# Editing a helical minibinder against a DNA topoisomerase

The starting design is an 85-residue minibinder that lays its first helix across a largely helical surface of its target, a sequence from DNA topoisomerase (ATP-hydrolyzing). All structures and effects on binding here are a prediction model's presumably reasonable guesses, not measurements.

Target sequence: MDADRQNALARREIIAAHLKVLDRLEELVEICSTVAGDTSELRSAVQFAFGISPIAADAVLTMQVKRFTPSQRHMIQKELADIDHWLQRSMEA

Starting binder: SRRLRRALRRAKDDFEEADSDVNSAQIDVIIALDNFKESEGADDDEQRDARDRLRDAKSVLKRREREAQEAWENYQAAIRAVAAS

Predicted complex (target, then binder):
């Protein structure tokens, strides 16, 4: 598997995690407002709560609040579809 | 006016696309940073390549941020034009 495909899979994982979290935003806010420990403990709590990888949790925690809008959700959904389409075509090459 | 409202819709769509490009570039930086951290145990050439890719991802992010700021300003101008009509 080449580096471009590896990067696309990592990107897909992150984008899918963004969408999962956007469905449960109140839970993300609760975790961020109640975890007393350092950044590592916060990442672990997000990983556990949403069932996502460490890199995806980091990406969730750095997501800008402006991405919580319905229009941004549609753009994220389109990006996921584009990635899946690209991955499908790369398998056919 | 109808012409101004069409221009406003286009400016809004342009901003949303530019802002989405910023988010995509931010993800690229996250991935490049992770790859750079993973290169710690690799040879000097691999570490340098990972560092260069991280630098390039950050440069792309800066360019996308500038483009989104310009699109935001155009969108705000279109809002004002409709309000003044």
């Amino acid at each position: 598997m080449d580096a471009d495909r590896q990067n696309a899979l990592a990107r897909r994982e992150i984008i899918a995690a963004h969408l999962k979290v956007l469905d449960r935003l109140e839970e993300l806010v609760e975790i961020c407002s109640t975890v007393a420990g350092d950044t590592s403990e916060l990442r672990s709590a997000v990983q556990f709560a949403f069932g996502i990888s460490p890199i995806a949790a980091d990406a969730v925690l750095t997501m800008q609040v402006k991405r919580f809008t319905p229009s941004q959700r549609h753009m994220i959904q389109k990006e996921l579809a584009d990635i899946d389409h690209w991955l499908q075509r790369s398998m056919e090459a | 006016s109808r012409r101004l409202r069409r221009a406003l819709r286009r400016a809004k769509d342009d901003f949303e696309e530019a802002d989405s490009d910023v988010n995509s570039a931010q993800i690229d930086v996250i991935i490049a940073l992770d790859n750079f951290k993973e290169s710690e145990g690799a040879d000097d050439d691999e570490q340098r390549d990972a560092r260069d890719r991280l630098r390039d991802a950050k440069s792309v992010l800066k360019r996308r941020e500038r483009e989104a700021q310009e699109a935001w300003e155009n969108y705000q101008a279109a809002i004002r034009a409709v309000a003044a009509s």

Along that helix, binder Ile27 rests against target Arg11, Ile14 and Ile15, and binder Ile31 against target Ala10, Arg11 and Ile14. Binder Ile30 meets target Ile55 and Ala59, with binder Asp34 also against target Ile55. Target Arg11 forms hydrogen bonds with binder Ser24 and a salt bridge with binder Asp28. Earlier in the helix, binder Asp19 pairs with target Lys66, while binder Asn23 touches target Arg67 and hydrogen-bonds to target Gln72.

## Trial 1: p.Asp19Glu/p.Ile27Val

Will p.Asp19Glu/p.Ile27Val let the binder engage the target more strongly? No, it is predicted to bind about as strongly as the starting design, which stays.

The longer acid at binder position 19 keeps the salt bridge to target Lys66 and adds packing against it. Binder Val27, a carbon smaller than isoleucine, retains target Arg11 and Ile14 but loses target Ile15. The changes may each be minor, or may cancel.

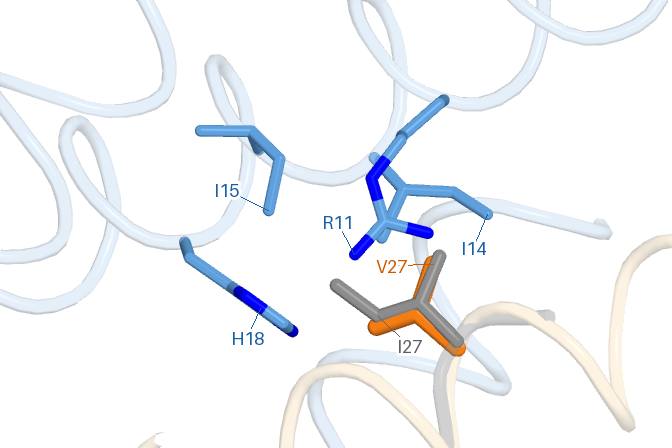
Binder edit p.Ile27Val, old side chain gray and new orange, with target Arg11, Ile14, Ile15 and His18 in blue. Each close-up shows one of several predicted models, with close polar atoms joined by dashes; the discussion ignores those that don't recur across predictions.

## Trial 2: p.Ile27Phe

True or false: the p.Ile27Phe variant would outperform the starting design in binding the target? False, the two are predicted to tie, so isoleucine stays.

The ring keeps contact with target Arg11 and Ile14, exchanging target Ile15 for Met63. Elsewhere, target Arg67 gains a salt bridge with binder Asp19 and a hydrogen bond with binder Asn23, and binder Ile31 reaches target Asn7. Position 27 seems to accept hydrophobic side chains of different sizes, and added contacts need not mean a better design.

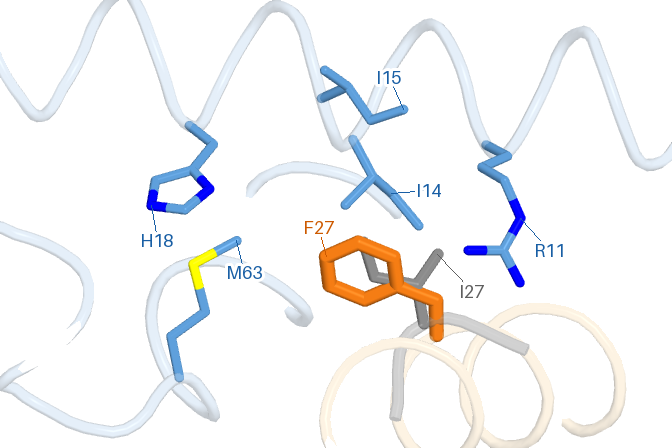
Binder edit p.Ile27Phe beside target Arg11, Ile14, Ile15, His18 and Met63.

## Trial 3: p.Asp19Tyr/p.Ser24Ala

Does p.Asp19Tyr/p.Ser24Ala compromise binding? No, predicted binding is intact but about the same, and neither edit is kept.

Binder Tyr19 gives up the salt bridge, instead lying against target Gln64, Lys66 and Gln72 and hydrogen-bonding to target Gln64. Binder Ala24, lacking a hydroxyl, keeps only the backbone hydrogen bond with target Arg11. Binder Glu16 gains hydrogen bonds to target Gln72. The lost interactions appear dispensable or replaceable.

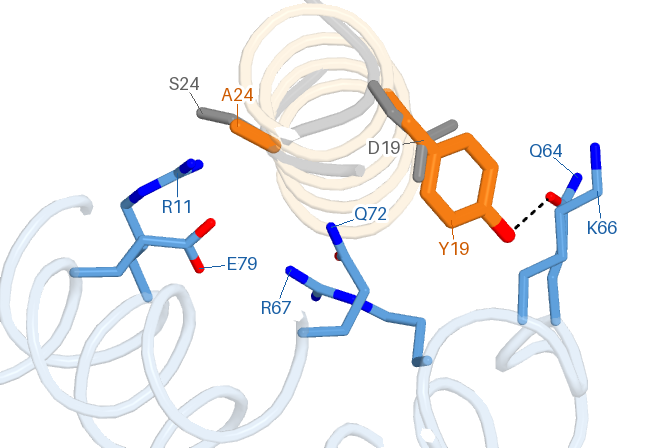
Binder edits p.Asp19Tyr/p.Ser24Ala with target Arg11, Gln64, Lys66 and Gln72.

## Trial 4: p.Ile30Leu/p.Asp34Ile

Does p.Ile30Leu/p.Asp34Ile help or hurt? It hurts predicted binding, and the starting design stands.

Both original residues touch target Ile55, and binder Ile30 also meets target Ala59. The variant cannot be placed reliably on the target, so there are no new contacts to explain the loss. Leucine's different branching may fit poorly, or the aspartate may matter; the pair does not distinguish these.

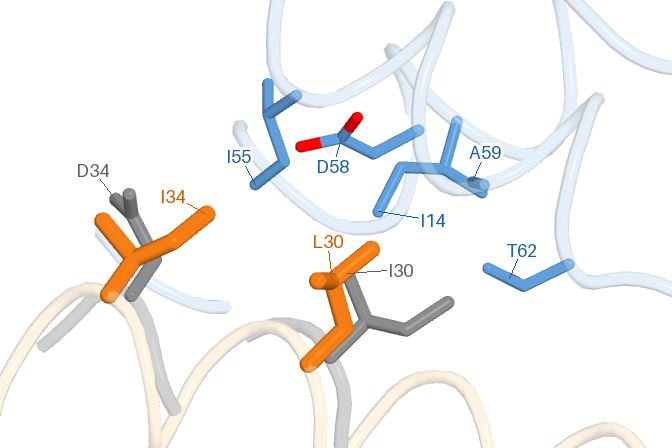
Binder edits p.Ile30Leu/p.Asp34Ile near target Ile14, Ile55, Asp58, Ala59 and Thr62.

## Trial 5: p.Ile27Lys/p.Ile31Gln

Will p.Ile27Lys/p.Ile31Gln give the binder a stronger hold on the target? No, the predicted hold is far weaker, and both edits are dropped.

The two binder isoleucines cover target Ala10, Arg11, Ile14 and Ile15; without them, no dependable arrangement emerges. Polar side chains probably suit this largely nonpolar patch badly, and lysine would also bring positive charge near target Arg11. Neither edit's share is isolated.

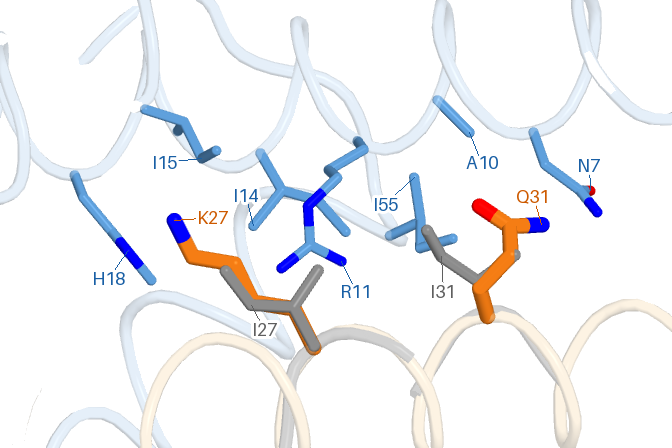
Binder edits p.Ile27Lys/p.Ile31Gln, overlaid on the earlier design's pose, with target Ala10, Arg11, Ile14 and Ile15.

## Trial 6: p.Asp19Glu/p.Asp28Pro

True or false: p.Asp19Glu/p.Asp28Pro would beat the starting design at binding? False, it is predicted to fall far short and is discarded.

The original aspartates form salt bridges with target Lys66 and Arg11, whereas the variant's placement is uncertain. Because binder Glu19 is tolerated in trial 1, proline is the likelier cause. It removes the charge facing target Arg11 and, having no backbone amide hydrogen, may disrupt the helix carrying the interface.

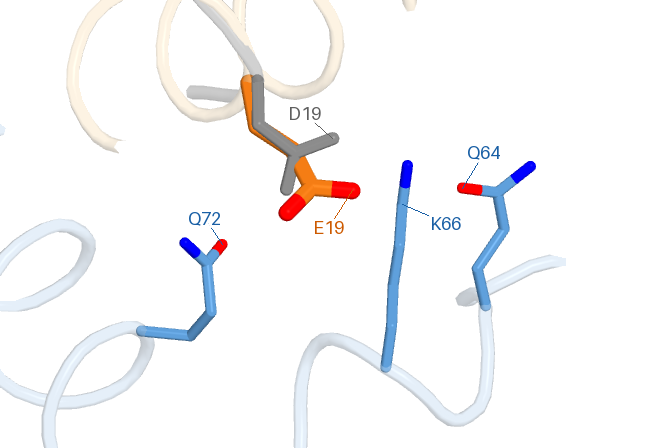
Binder edit p.Asp19Glu, superimposed on the earlier design's pose, with target Gln64, Lys66 and Gln72.

## Trial 7: p.Glu16Arg/p.Ile31Gln

Can you tell whether p.Glu16Arg/p.Ile31Gln compromises binding? Predicted binding is severely compromised, so the starting design remains.

Binder Glu16 only grazes target Met75, while binder Ile31 sits against target Ala10, Arg11 and Ile14. The variant has no trustworthy placement. Sharing p.Ile31Gln with trial 5 suggests that position 31 needs a nonpolar side chain, although the arginine may contribute.

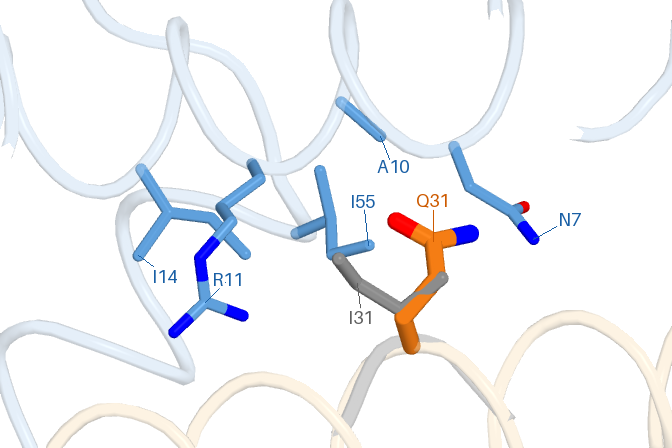
Binder edit p.Ile31Gln, laid onto the earlier design's pose, with target Asn7, Ala10, Arg11, Ile14 and Ile55.

## Trial 8: p.Asp19Val

Does p.Asp19Val help or hurt? It helps predicted binding, and this variant becomes the best design so far.

Binder Val19 replaces the salt bridge with packing against target Lys66 and Gln72. Binder Phe15 now also meets target Lys66, and binder Glu16 hydrogen-bonds to target Gln72. Lysine and glutamine have nonpolar stems beneath their polar tips, and covering those stems may be worth more than a charge pair that competes with water.

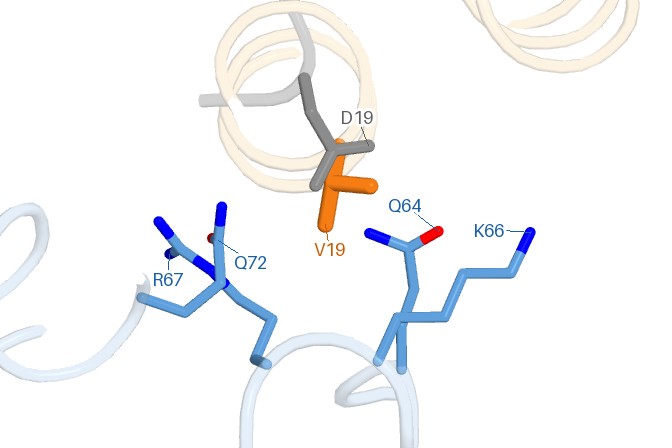
Binder edit p.Asp19Val among target Gln64, Lys66, Arg67 and Gln72.

## Trial 9: p.Ser20Phe/p.Asn23Gly

Will p.Ser20Phe/p.Asn23Gly let the binder engage more strongly than the best design so far? Yes, stronger binding is predicted, and both edits carry forward.

Binder Ser20 hydrogen-bonds to target Arg67 and Glu79 and touches target Met75. Phenylalanine trades those bonds for a broad face against target Met75, Ile76 and Glu79. Binder Gly23 merely brushes target Arg67, where asparagine rested, and binder Phe15 leaves target Lys66. Burying the ring plausibly drives the gain, though glycine's part is not separated.

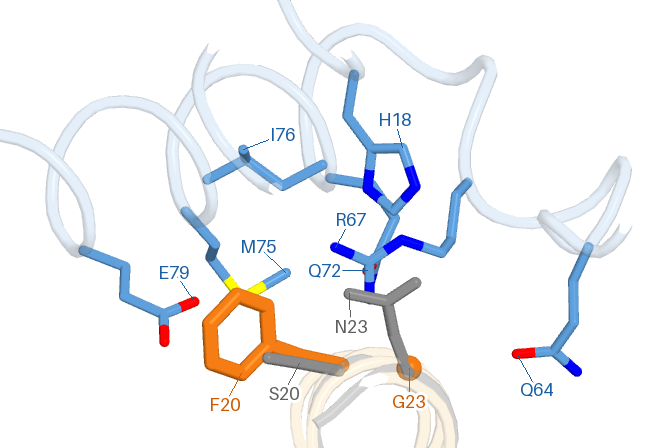
Binder edits p.Ser20Phe/p.Asn23Gly with target Arg67, Met75, Ile76 and Glu79.

## Trial 10: p.Phe15Tyr/p.Glu16Asp

True or false: p.Phe15Tyr/p.Glu16Asp would outperform the best design so far? True, it is expected to bind better, and both edits are kept.

Binder Tyr15 makes glancing contact with target Lys66, where phenylalanine had no stable partner. Binder Asp16 keeps glutamate's hydrogen bond to target Ser71 and backbone hydrogen bond with target Gln72. Such similar contacts do not explain the improvement.

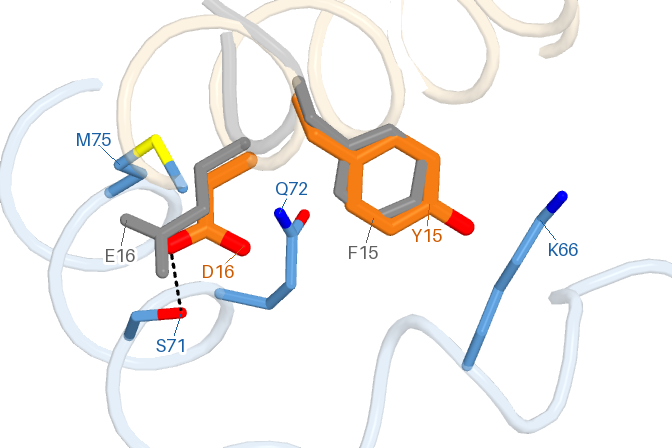
Binder edits p.Phe15Tyr/p.Glu16Asp beside target Lys66, Ser71, Gln72 and Met75.

## Trial 11: p.Ser59Arg

Is binding compromised by p.Ser59Arg? No, computed binding is about the same, and the edit is not retained.

Binder position 59 lies on the second helix, where neither serine nor arginine makes lasting contact with the target. The added length and charge presumably have nothing to act on.

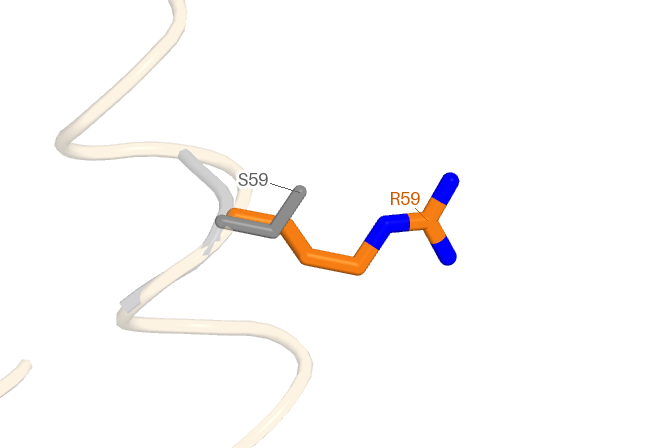
Binder edit p.Ser59Arg, with no target residue near enough to draw.

## Trial 12: p.Tyr15Leu/p.Phe20Ile

Does p.Tyr15Leu/p.Phe20Ile help or hurt? It greatly hurts predicted binding and is set aside.

Binder Ile20 keeps target Met75 but loses target Ile76 and Glu79, and binder Leu15 loses the faint touch on target Lys66. Binder Ile27 also leaves target His18. New contacts, from binder Asp16 to target Met75 and binder Val19 and Val22 to target Gln64, do not compensate. Isoleucine probably lacks the ring's reach, though either edit could contribute.

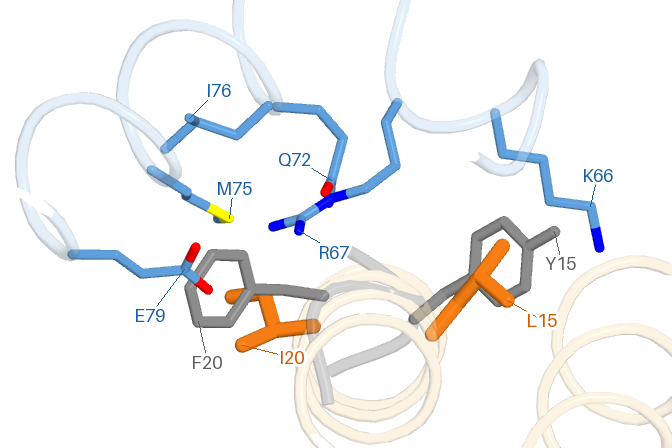
Binder edits p.Tyr15Leu/p.Phe20Ile with target Lys66, Met75, Ile76 and Glu79.

## Trial 13: p.Tyr15Lys/p.Phe20Trp

Will p.Tyr15Lys/p.Phe20Trp make the binder engage more strongly? No, less strongly in the prediction, so neither edit stays.

Binder Trp20 preserves contact with target Met75, Ile76 and Glu79 and adds target Arg67. Binder Val22 reaches target Gln64, and binder Ile27 reaches target Ile15. However, binder Lys15 finds no steady partner, and binder Asp16 loses its hydrogen bond to target Ser71. Keeping a ring may explain the milder loss than in trial 12. The cost could reflect tryptophan's bulk or the new lysine's repulsion from target Lys66.

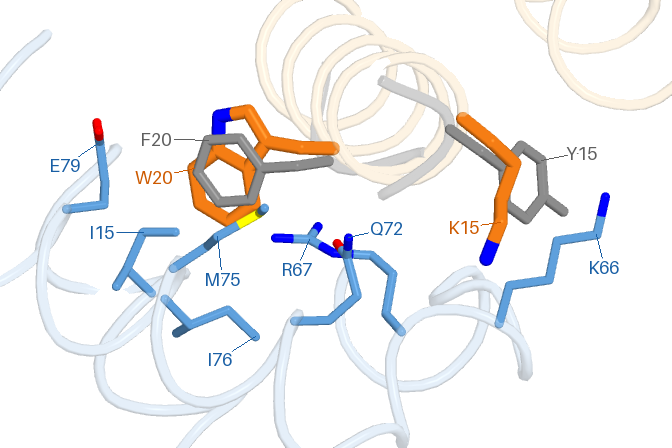
Binder edits p.Tyr15Lys/p.Phe20Trp near target Lys66, Arg67, Met75, Ile76 and Glu79.

## Trial 14: p.Phe20Leu/p.Ile31Val

True or false: p.Phe20Leu/p.Ile31Val would bind better than the best design so far? False, it is predicted to underperform by a wide margin and is dropped.

Binder Leu20 holds only target Met75, which binder Asp16 now touches too. Binder Val31 keeps target Ala10 and gains target Asn7, but loses target Arg11 and Ile14. Both edits shrink a hydrophobic side chain, so either could be responsible. The parallel with trial 12 suggests that reaching target Ile76 and Glu79 matters.

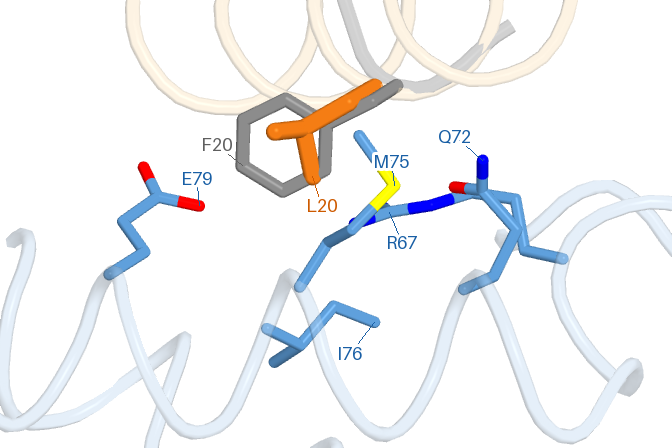
Binder edit p.Phe20Leu with target Arg67, Gln72, Met75, Ile76 and Glu79.

## Trial 15: p.Val19Leu/p.Ala68Glu

Does p.Val19Leu/p.Ala68Glu compromise binding? It doesn't; it strengthens predicted binding, and both edits join the best design so far.

Binder Leu19 keeps valine's contacts with target Lys66 and Gln72 and extends to target Arg67. On the second helix, binder Glu68 forms a salt bridge with target Lys66, where alanine had no regular contact. That lysine now has both a nonpolar neighbour and a charge partner, a plausible benefit that cannot be assigned to either edit alone.

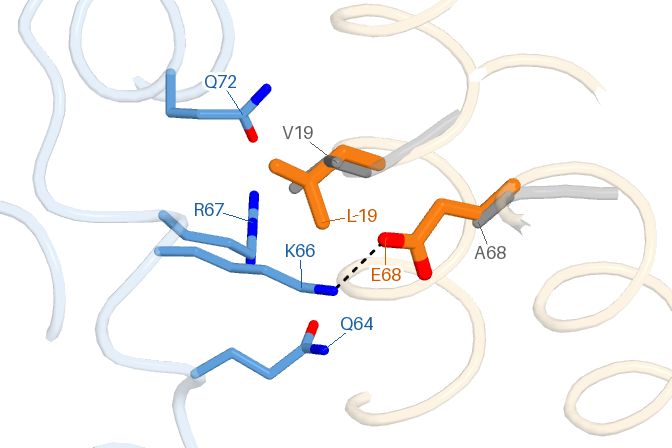
Binder edits p.Val19Leu/p.Ala68Glu around target Gln64, Lys66, Arg67 and Gln72.

## Trial 16: p.Leu19Gly/p.Asp34Leu

Does p.Leu19Gly/p.Asp34Leu help or hurt? It hurts modelled binding badly, and the pair is rejected.

Binder Gly19 only skims target Gln64, Lys66 and Gln72, while binder Leu34 touches target Ile55 as aspartate did. Binder Asp16 loses a hydrogen bond to target Ser71, as does binder Ser24 to target Arg11. Binder Tyr15, Phe20 and Gln26 gain interactions with target Lys66, Arg67 and Met63, respectively, without rescuing the design. Glycine's missing side chain and flexibility are likely costs, but binder Asp34 is also replaced in the unfavourable trial 4.

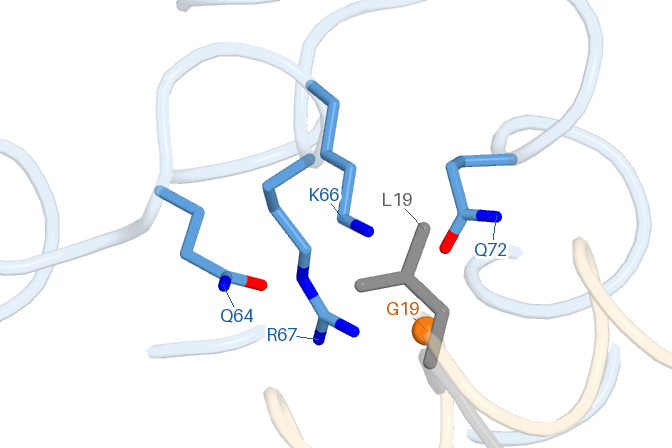
Binder edit p.Leu19Gly beside target Gln64, Lys66, Arg67 and Gln72.

## Trial 17: p.Leu19Asn

Will p.Leu19Asn let the binder engage the target more strongly? No, it is predicted to bind far less strongly, so leucine stays.

Binder Asn19 still touches target Lys66 and adds a hydrogen bond to target Gln64, but loses the packing against target Arg67 and Gln72. Binder Phe20 picks up target Arg67. Since asparagine resembles leucine in length and branching, this lone edit suggests that nonpolar character matters here more than an added hydrogen bond.

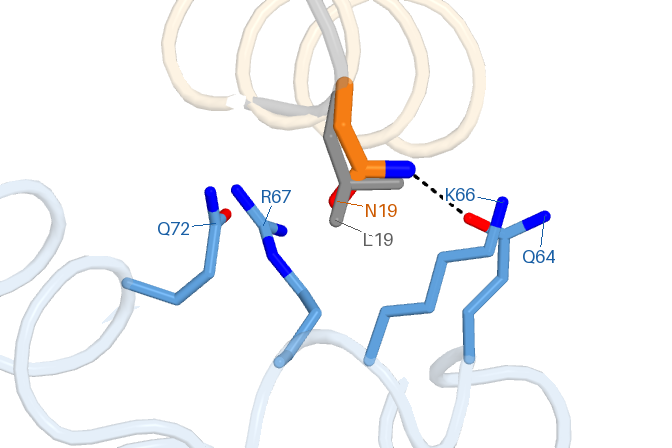
Binder edit p.Leu19Asn with target Gln64, Lys66, Arg67 and Gln72.

## What this target wants from a binder

The overall best design comes from trial 15 and is predicted to bind far better than the start. Its net edits are p.Phe15Tyr/p.Glu16Asp/p.Asp19Leu/p.Ser20Phe/p.Asn23Gly/p.Ala68Glu, and its interface is modelled with confidence.

Final binder: SRRLRRALRRAKDDYDEALFDVGSAQIDVIIALDNFKESEGADDDEQRDARDRLRDAKSVLKRREREEQEAWENYQAAIRAVAAS

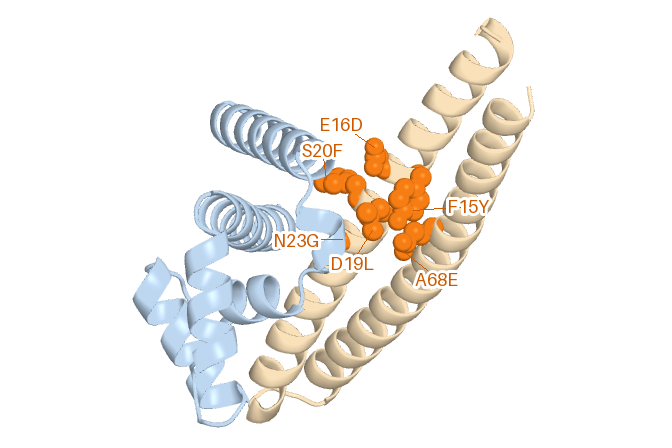
The whole final complex, target pale blue and binder pale orange, with side chains that differ from the start as orange spheres.

The predictions favor a hydrophobic stripe along the binder's first helix. Binder position 19 does best with a branched nonpolar side chain, such as leucine against target Lys66, Arg67 and Gln72. Binder position 20 favors phenylalanine spanning target Met75, Ile76 and Glu79. Binder Ile27 and Ile31 cover the patch around target Ile14, with position 27 also accepting valine or phenylalanine, while binder Ile30 and Asp34 meet target Ile55.

Around that stripe, the favored design places polar partners: binder Asp16 for target Ser71 and Gln72, binder Ser24 and Asp28 for target Arg11, and binder Glu68 for target Lys66.

The predictions argue most directly against asparagine at binder position 19. On the less certain evidence of paired edits, they also discourage glycine there, replacing binder Phe20 with isoleucine, leucine or tryptophan, polar residues facing target Ile14, shrinking binder Ile31, a hydrophobic replacement for binder Asp34, and proline within the interface helix.